The most distinctive feature of this site is an asparagine in a loop of the target, a polar residue beside a strand with its own hydrogen-bonding edge. A binder here has to satisfy that asparagine while also covering greasy and charged residues on neighboring helices. The target is a type III secretion system chaperone from Pseudomonadota, a class of protein that helps bacteria handle secreted proteins before export. The binder is a 67-residue minibinder. Every structure here, and every gain, loss or null result, is a computational estimate, not a measurement.

Target sequence: MNANLATRYGALNKILESLGMTLSDTEQCAGEGGYRIDFEKNFTIELQHLGGSDCRVSARIFSLGKSLQVQENQIKLALALFGELKNDMPDGVSTAISNHDNCLRLCVEIVSENKDIIMSQFQDFVHVAFAYKQTYFQHKGMT

Starting binder sequence: MNIEEMTREEAQALYDEVQDRLDNADPGTDEDDVIRDIVIFRRLGQRLYPDEGIEVNPDGIVAKVLA

Backbone model:
């Protein structure tokens, strides 16, 4: 193993090792320290190394539409749902929109050096993010 | 509004104005007005700071989700 990689990618590296993933899976995410994990049912998790042992974990929920009114409606539903569900989410989970990829995400930062804590936080986040995505599309389909 | 037709200086001025409005929104501010400002702020950010993003939550806004 490259010692520099293990040092630079603390929590991120521990997550990937626990999932049995290799560096070849990261080439499509581009950039240093970025990894993408594609789960079934169109559910994608992205990992970004932040420095030290810290890692940002994000889940892609939906792409914003093109018109102003569609974007307003999407964000309104997403925030209302987040407000209803936040007490069931791990501390520090937030919603975010990246400027260049037009996608609303849930995000959390994992700031631990303990592998068991890192994996517990990661698994909790993945479970709530998947549930949030399912709930969002259920509500959107009904309206 | 056509954000793509603004000069960069005009876009920056509006970005700063909308940021200030979002930072100082009273709890009684109409939710629809806040959401409209969030969308405007995001669109300005796409032009001015394409490598960044924003955190969006029911209590307010701010924090850059970086690239």

The asparagine is the target's Asn99. In the starting model, the binder's Gly45, Tyr49 and Glu52 reached it through their backbones, and Gln46 used its side chain to bond to Asn99's backbone. The binder's second helix carried much of the remaining contact: Ile35, Ile38 and Val39 lay against target helix residues including Glu72, Ile75 and Leu68, while Asp32 formed a salt bridge with Lys76. The binder's first strand, through Ile54 and Val56, paired with the target strand at Ile97 and Thr95.

## A11L

The first mutant changed Ala11, in the binder's first helix, to leucine. Ala11 had no steady contact with the target. The A11L variant brought no gain and no loss in predicted binding, so the starting design remained the best design so far. Leu11 made no steady contact either. Ile54 now touched the target's Ile97, but that did not register as an improvement. A larger greasy side chain probably matters little where it does not meet the target.

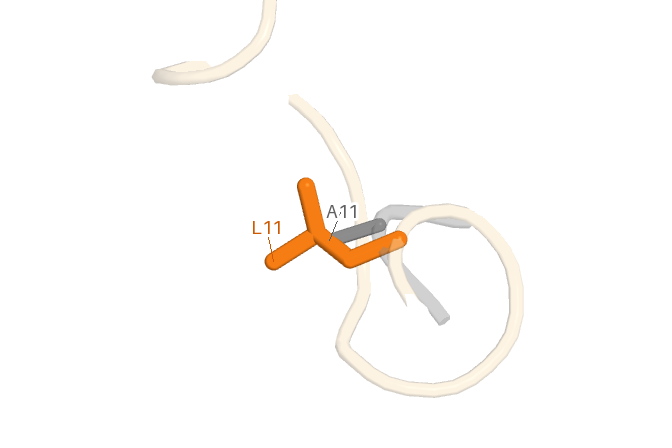
Close-up of A11L, with the old side chain in gray and the new one in orange; no target residue (blue in these views) is close enough to be drawn. The close-ups each come from a single predicted structure, whose polar contacts are dashed; the description keeps to bonds found in a majority of the models.

## Q46Y

Gln46 sits near the end of the binder's second helix, where its side chain hydrogen-bonded to the backbone of Asn99 and also rested against that residue. This substitution put tyrosine there. In the predictions, Q46Y appears to compromise binding, and it was not carried forward. Tyr46 still lay against Asn99, but the hydrogen bond was gone. Losing that polar contact is a likely reason for the decline.

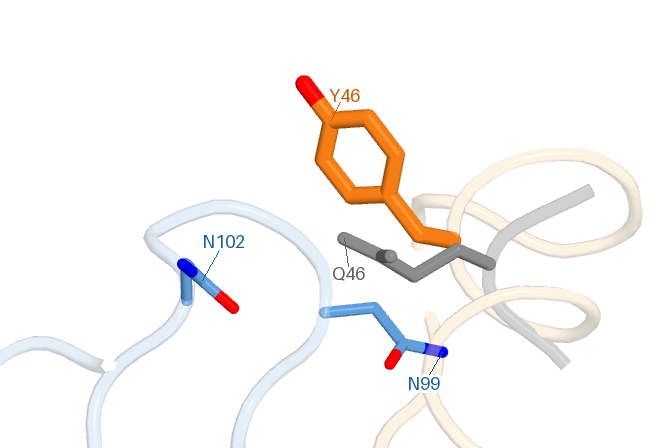
Close-up of Q46Y, with the target's Asn99 and Asn102 drawn.

## G45S + E52G

Two substitutions were made together on the starting design. Gly45, in the second helix, and Glu52, in the loop before the first strand, both reached Asn99 through their backbones. Toward the target, the mutant was predicted to be the stronger binder by a large margin, and it became the best design so far.

Ser45 kept the backbone bond and added a side-chain hydrogen bond to Asn99. Gly52 retained the backbone bonds Glu52 had made. Elsewhere, Pro50 gained a backbone pairing with the target's His100, and Ile54 touched Ile97. The extra bond from serine may have helped, but the two changes were never separated, so neither can claim the gain.

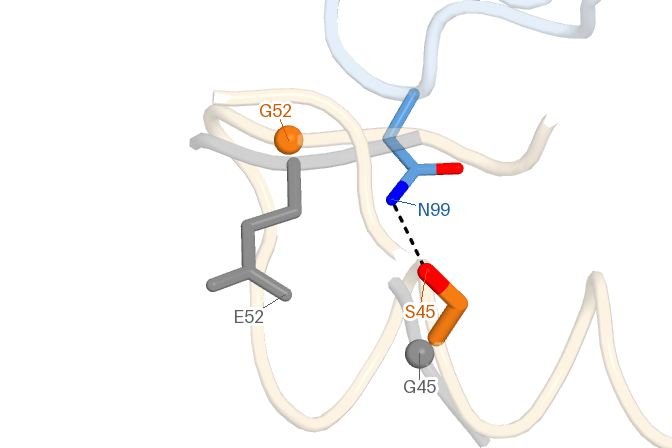
Close-up of G45S and E52G, with the target's Asn99 drawn.

## I35N + V56T

This mutant exchanged two nonpolar residues for polar ones. Ile35, in the second helix, lay against the target's Glu72 and Lys76. Val56, in the first strand, touched Leu79 and paired with Thr95 through its backbone. Carrying I35N + V56T, the binder was expected to attach far less firmly, and the best design so far was kept.

The model gave no trustworthy placement for the mutant, so its new contacts cannot be read. Asparagine and threonine are both more polar than the residues they replaced, and lost hydrophobic contact is a plausible cause. The pair does not show which substitution did more harm.

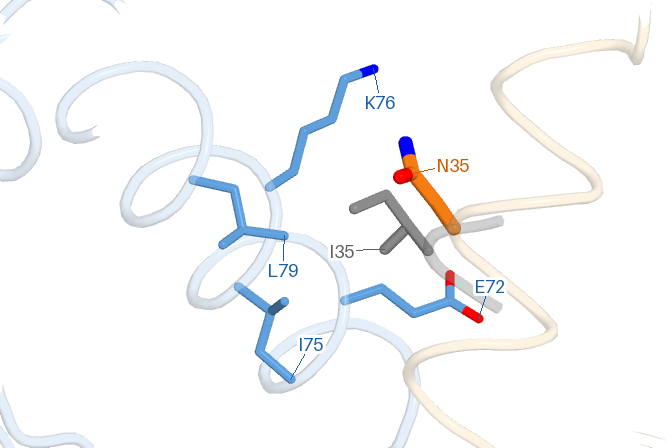
Close-up of I35N, laid onto the earlier design's pose, with the target's Glu72, Ile75, Lys76 and Leu79 drawn.

## R42E + I54E

Here two glutamates went in. Arg42, in the second helix, touched the target's Leu64 and Ile97 and hydrogen-bonded to Asn102. Ile54, in the first strand, paired with Ile97 through its backbone and covered it with its side chain. The mutant was predicted to form a much weaker interaction with the target than the best design so far, which stayed unchanged.

Again the model was too uncertain to supply contacts. Glutamate's negative charge is a poor match for nonpolar Ile97, which both original residues had touched. That may explain the loss, though the blame cannot be divided between the two positions.

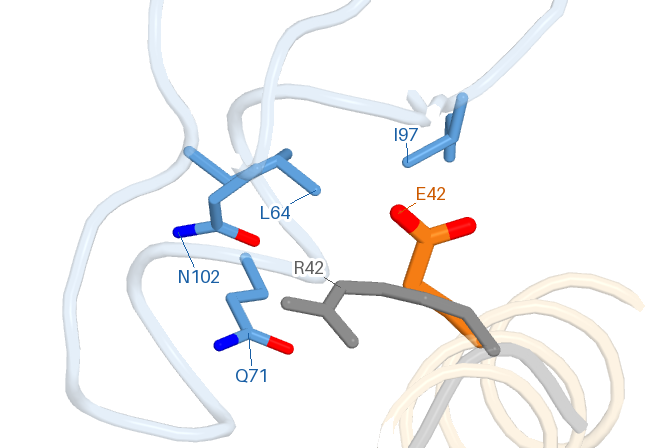
Close-up of R42E, laid onto the earlier design's pose, with the target's Leu64, Gln71, Ile97 and Asn102 drawn.

## I54Y

This time Ile54 was changed alone, to tyrosine. The isoleucine was still paired with Ile97 through its backbone and resting against it. The I54Y variant was predicted to bind far worse, and it was dropped.

Surprisingly, the listed contacts were the same: Tyr54 kept both the backbone pairing and the side-chain contact with Ile97. The contacts therefore do not explain the drop. Tyrosine's greater bulk may fit poorly here, but that is only a guess.

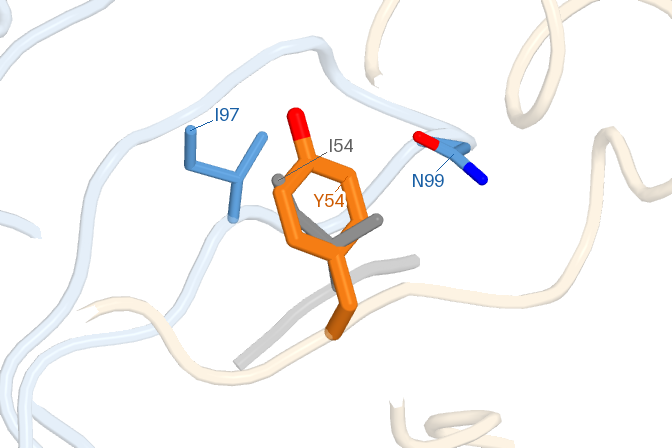
Close-up of I54Y, with the target's Ile97 and Asn99 drawn.

## S45Y

Ser45 bonded to Asn99 through both its backbone and its side chain. This substitution replaced it with tyrosine. By prediction, S45Y appears to compromise binding severely, so serine stayed.

No reliable pose emerged, and the fate of the Asn99 bonds is unknown. Tyrosine is far larger than serine or the original glycine, so crowding is a reasonable inference. The result argues against bulk at this position, but does not show how much serine itself contributed earlier.

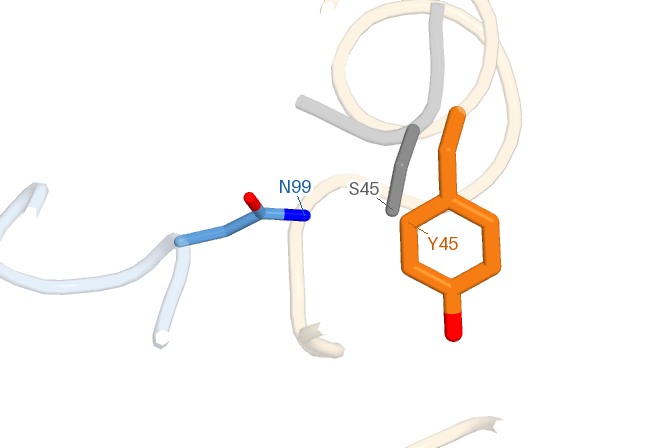
Close-up of S45Y, with the target's Asn99 drawn.

## D59N

Asp59 lies in the loop after the first strand. It had formed a salt bridge with the target's Lys86 in the starting model, but held no steady contact in the best design so far. Built from that design, the asparagine mutant was predicted to be neither stronger nor weaker, and it was not adopted. Asn59 made no steady contact either. Removing the negative charge probably cost little because the charge was not firmly engaged.

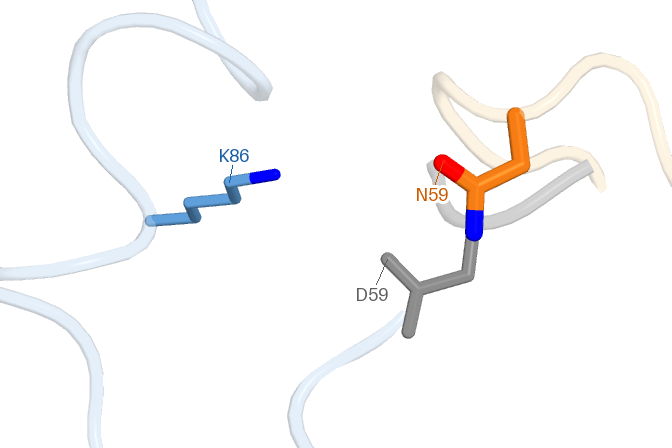
Close-up of D59N, with the target's Lys86 drawn.

## E55F + P58Q

Glu55, in the first strand, hydrogen-bonded to the target's Ser94 and lay against it. Pro58, in the loop that follows, touched Phe82. Both were changed, to phenylalanine and glutamine. Carrying the pair, the binder was expected to attach with about equal firmness, and the best design so far stood.

Phe55 moved onto the target's Arg56, Ala96 and Cys107, giving up the Ser94 bond. Gln58 kept Phe82 and added a side-chain hydrogen bond to the backbone of Leu79. The new contacts may simply have offset the lost one.

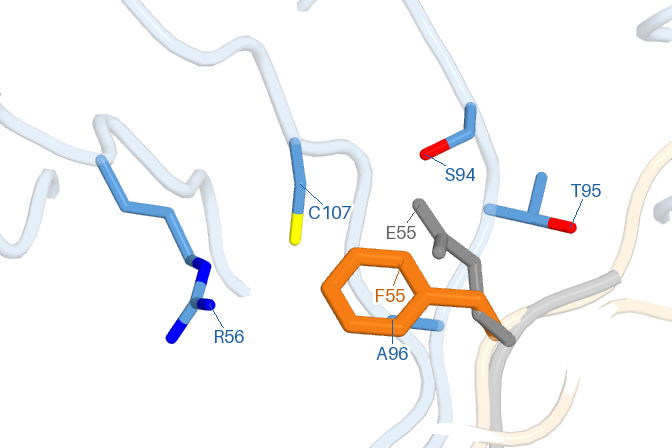
Close-up of E55F, with the target's Arg56, Ser94, Thr95, Ala96 and Cys107 drawn.

## R42H

Arg42 was changed alone, to histidine. The arginine lay against Leu64 and Ile97 and hydrogen-bonded to Asn102. The mutant was predicted to form a stronger interaction with the target than the best design so far, and it took that place.

His42 kept all of those contacts and added a hydrogen bond to Asn99, while the neighboring Gln46 gained one to Asn102. Histidine is a compact aromatic residue that can also hydrogen-bond, which likely suits a spot where nonpolar residues and asparagines meet.

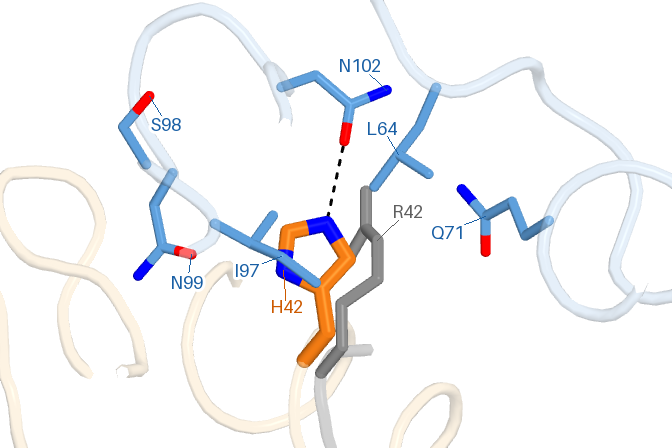
Close-up of R42H, with the target's Leu64, Gln71, Ile97, Ser98, Asn99 and Asn102 drawn.

## D26T

Asp26, in the loop between the binder's two helices, had no steady contact with the target. With threonine there, the predictions showed no gain and no loss, and the substitution was not kept. Thr26 also made no steady contact. Asp59 regained its salt bridge with Lys86, yet the estimate hardly moved, suggesting that this charge pair adds little.

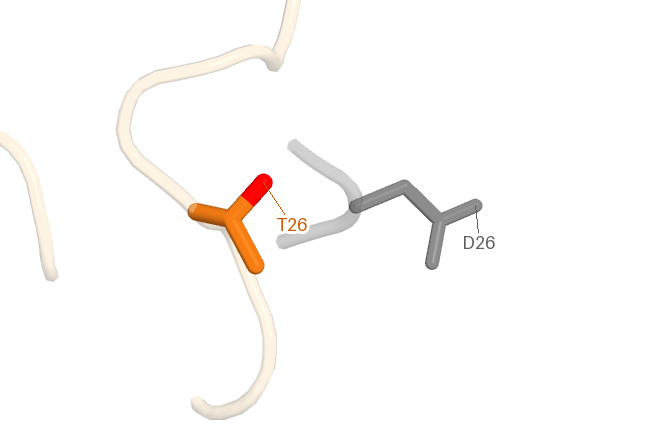
Close-up of D26T, with the old binder laid onto the new pose; no target residue is close enough to be drawn.

## D26T + V56L

The same Asp26 change was now joined by V56L in the first strand. Val56 was paired with Thr95 through its backbone. The combination appears neutral by prediction, and the best design so far was retained.

Leu56 kept the pairing, gained another backbone bond to Thr95, and reached Leu79 and Thr95 with its side chain. Since D26T alone was also neutral, the longer nonpolar side chain seems tolerated here without a detectable benefit.

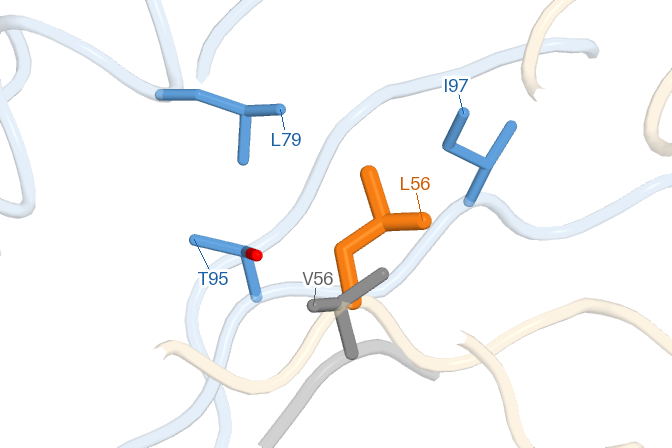
Close-up of V56L, with the target's Leu79, Thr95 and Ile97 drawn.

## E31D + P58L

Glu31, early in the second helix, only grazed Lys76, and Pro58 made similarly light contact with Lys86 and Val93. They became aspartate and leucine. Toward the target, this mutant was predicted to be the weaker binder, so neither change was carried forward.

The binder shifted in the model. Leu58 covered Leu79, Thr95 and Ile97 and paired with Thr95 through its backbone, while Asp31 lost its contact. His42 and Ser45 lost their side-chain hydrogen bonds to Asn99, and Pro50 lost its pairing with His100. Ile54 gained backbone bonds to Asn99, but the new contacts evidently did not compensate. The two substitutions cannot be judged separately.

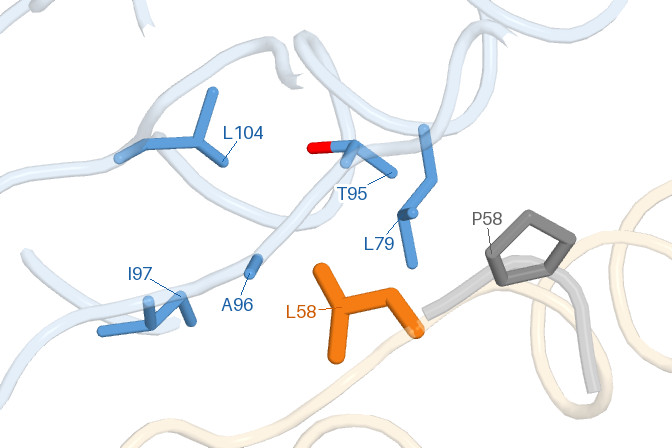
Close-up of P58L, with the old binder laid onto the new pose and the target's Leu79, Thr95, Ala96, Ile97 and Leu104 drawn.

## G60K

Gly60, in the binder's second strand, had no steady contact with the target. Carrying lysine there, the binder was expected to attach with equal firmness, and glycine was kept. Lys60 found no steady partner either, so its added positive charge probably had little to act on.

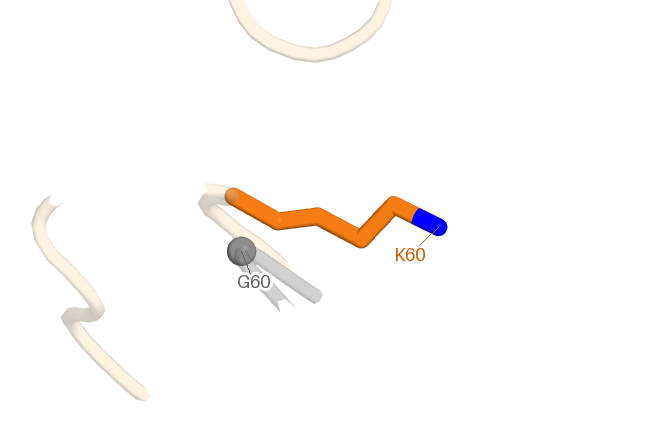
Close-up of G60K; no target residue is close enough to be drawn.

## Y49Q + P58Y

Tyr49, in the loop after the second helix, reached Asn99 through its backbone; Pro58 still made only light contact with Lys86 and Val93. They were changed to glutamine and tyrosine. The mutant was predicted to form a weaker interaction than the best design so far, and it was set aside.

Gln49 kept the backbone bond, Tyr58 rested against Leu79, and Asp59 regained its salt bridge with Lys86. These contacts do not explain the loss, and the pair leaves its source unresolved.

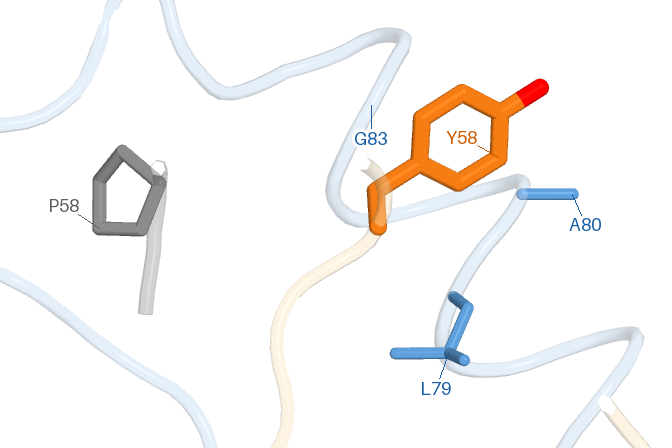
Close-up of P58Y, with the old binder laid onto the new pose and the target's Leu79, Ala80 and Gly83 drawn.

## D20A + V56L

V56L returned, now with Asp20 in the first helix changed to alanine. Asp20 had no steady contact, and Val56 held its backbone pairing with Thr95. The mutant showed no gain and no loss in predicted binding, leaving the best design so far in place. Ala20 stayed without contact, while Leu56 again reached Leu79 and Thr95 and kept the pairing. As before, the added nonpolar contact brought no visible advantage.

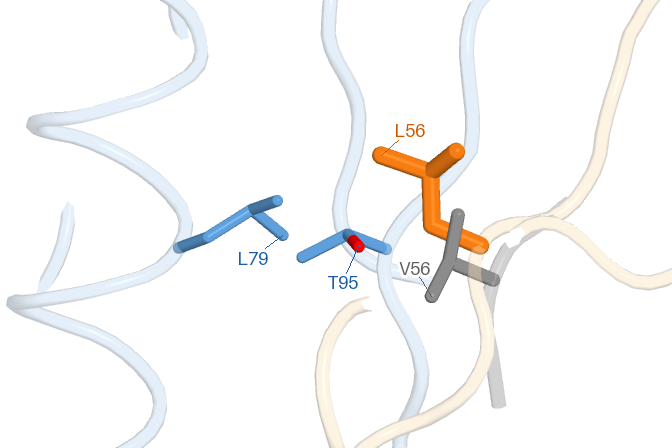
Close-up of V56L, with the target's Leu79 and Thr95 drawn.

## L14K

Leu14, in the first helix, made no steady contact with the target. Its replacement by lysine appears neutral in the predictions, and leucine was retained. Lys14 was equally unengaged. Even a switch from greasy to charged seems to matter little to binding at this position, probably because the side chain does not meet the target.

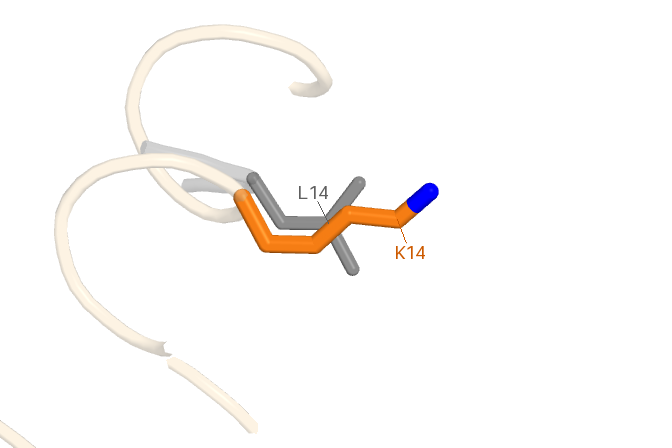
Close-up of L14K; no target residue is close enough to be drawn.

## T29D

Thr29 sits in the loop just before the second helix, without steady target contact. The aspartate mutant, built from the best design so far, was predicted to be neither stronger nor weaker, and it was not adopted. Asp29 made no steady contact, so the new negative charge likely had no close partner.

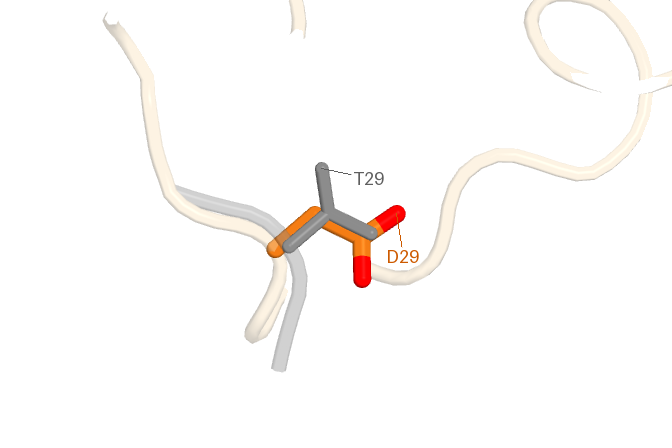
Close-up of T29D; no target residue is close enough to be drawn.

## I35K

Ile35 was changed alone, to lysine. The isoleucine lay against the target's Glu72, Ile75 and Lys76. Carrying I35K, the binder was expected to attach far less firmly, and isoleucine stayed.

Lys35 touched Lys76 and Leu79 instead. Nearby, Asp32 lost its salt bridge with Lys76, Ile38 lost Ile75, and Val39 lost Gln71. Trading a nonpolar side chain for a positive one beside a target lysine is a likely cause.

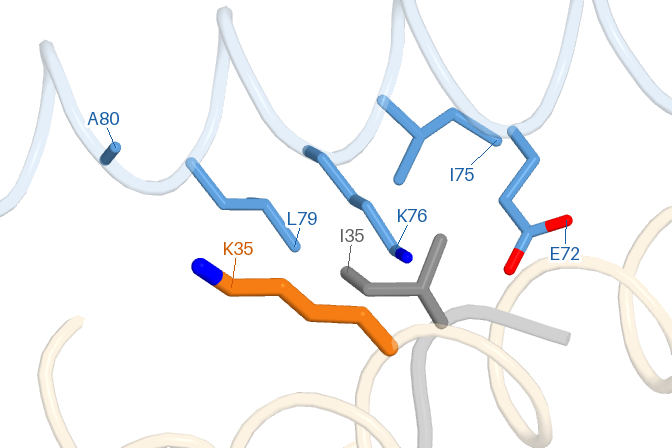
Close-up of I35K, with the target's Glu72, Ile75, Lys76, Leu79 and Ala80 drawn.

## The final design

The overall best is the R42H mutant, which also carries G45S and E52G. It was predicted to bind far better than the starting design, with a confidently modelled interface.

Final binder sequence: MNIEEMTREEAQALYDEVQDRLDNADPGTDEDDVIRDIVIFHRLSQRLYPDGGIEVNPDGIVAKVLA

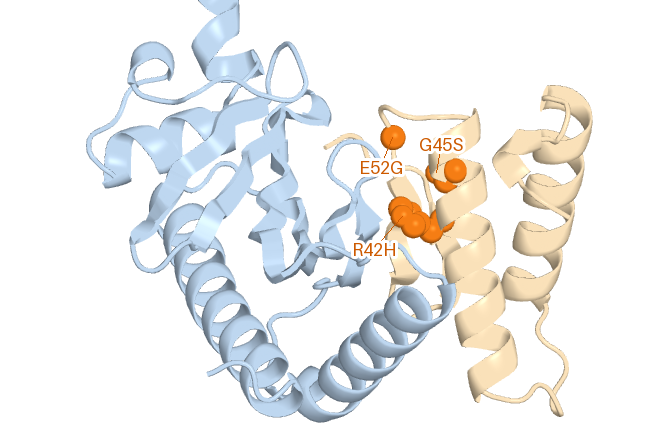
The whole final complex, with the target in pale blue, the binder in pale orange, and the side chains that differ from the start as orange spheres.

## What this target wants from a binder

The predictions favor a binder that meets Asn99 with several well-placed polar contacts. Position 45 needs a small residue: serine was part of the largest gain, and tyrosine was severely unfavorable. Glycine at 52 came with that same gain, so its own value is unproven. Gln46 is worth keeping for its side-chain bond to Asn99's backbone. Position 42 favors histidine over arginine, combining nonpolar contact with hydrogen bonding to Asn99 and Asn102; glutamate appeared there only in a strongly unfavorable pair.

On the second helix, position 35 calls for a nonpolar side chain such as isoleucine. Lysine alone was far worse, and asparagine was part of a far worse pair. Its neighbors Ile38 and Val39 supply more nonpolar contact, Asp32 pairs with Lys76, and Arg43 bonds to Lys66's backbone and Gln71. These four were never varied, so keeping them is a cautious choice, not a tested rule.

On the first strand, isoleucine at 54 is strongly favored over tyrosine, while glutamate was tried there only in a failing pair. Position 56 accepts valine or leucine; threonine's effect remains tangled with I35N. Position 58 deserves care, since leucine and tyrosine each appeared in weaker pairs, although glutamine appeared in a neutral one.

Changes at 11, 14, 26, 29, 59 and 60 made little predicted difference, so these positions offer freedom but little leverage. The main things to avoid are bulk at 45, charge at 35, and the loss of polar contacts around Asn99 in exchange for extra greasy surface elsewhere.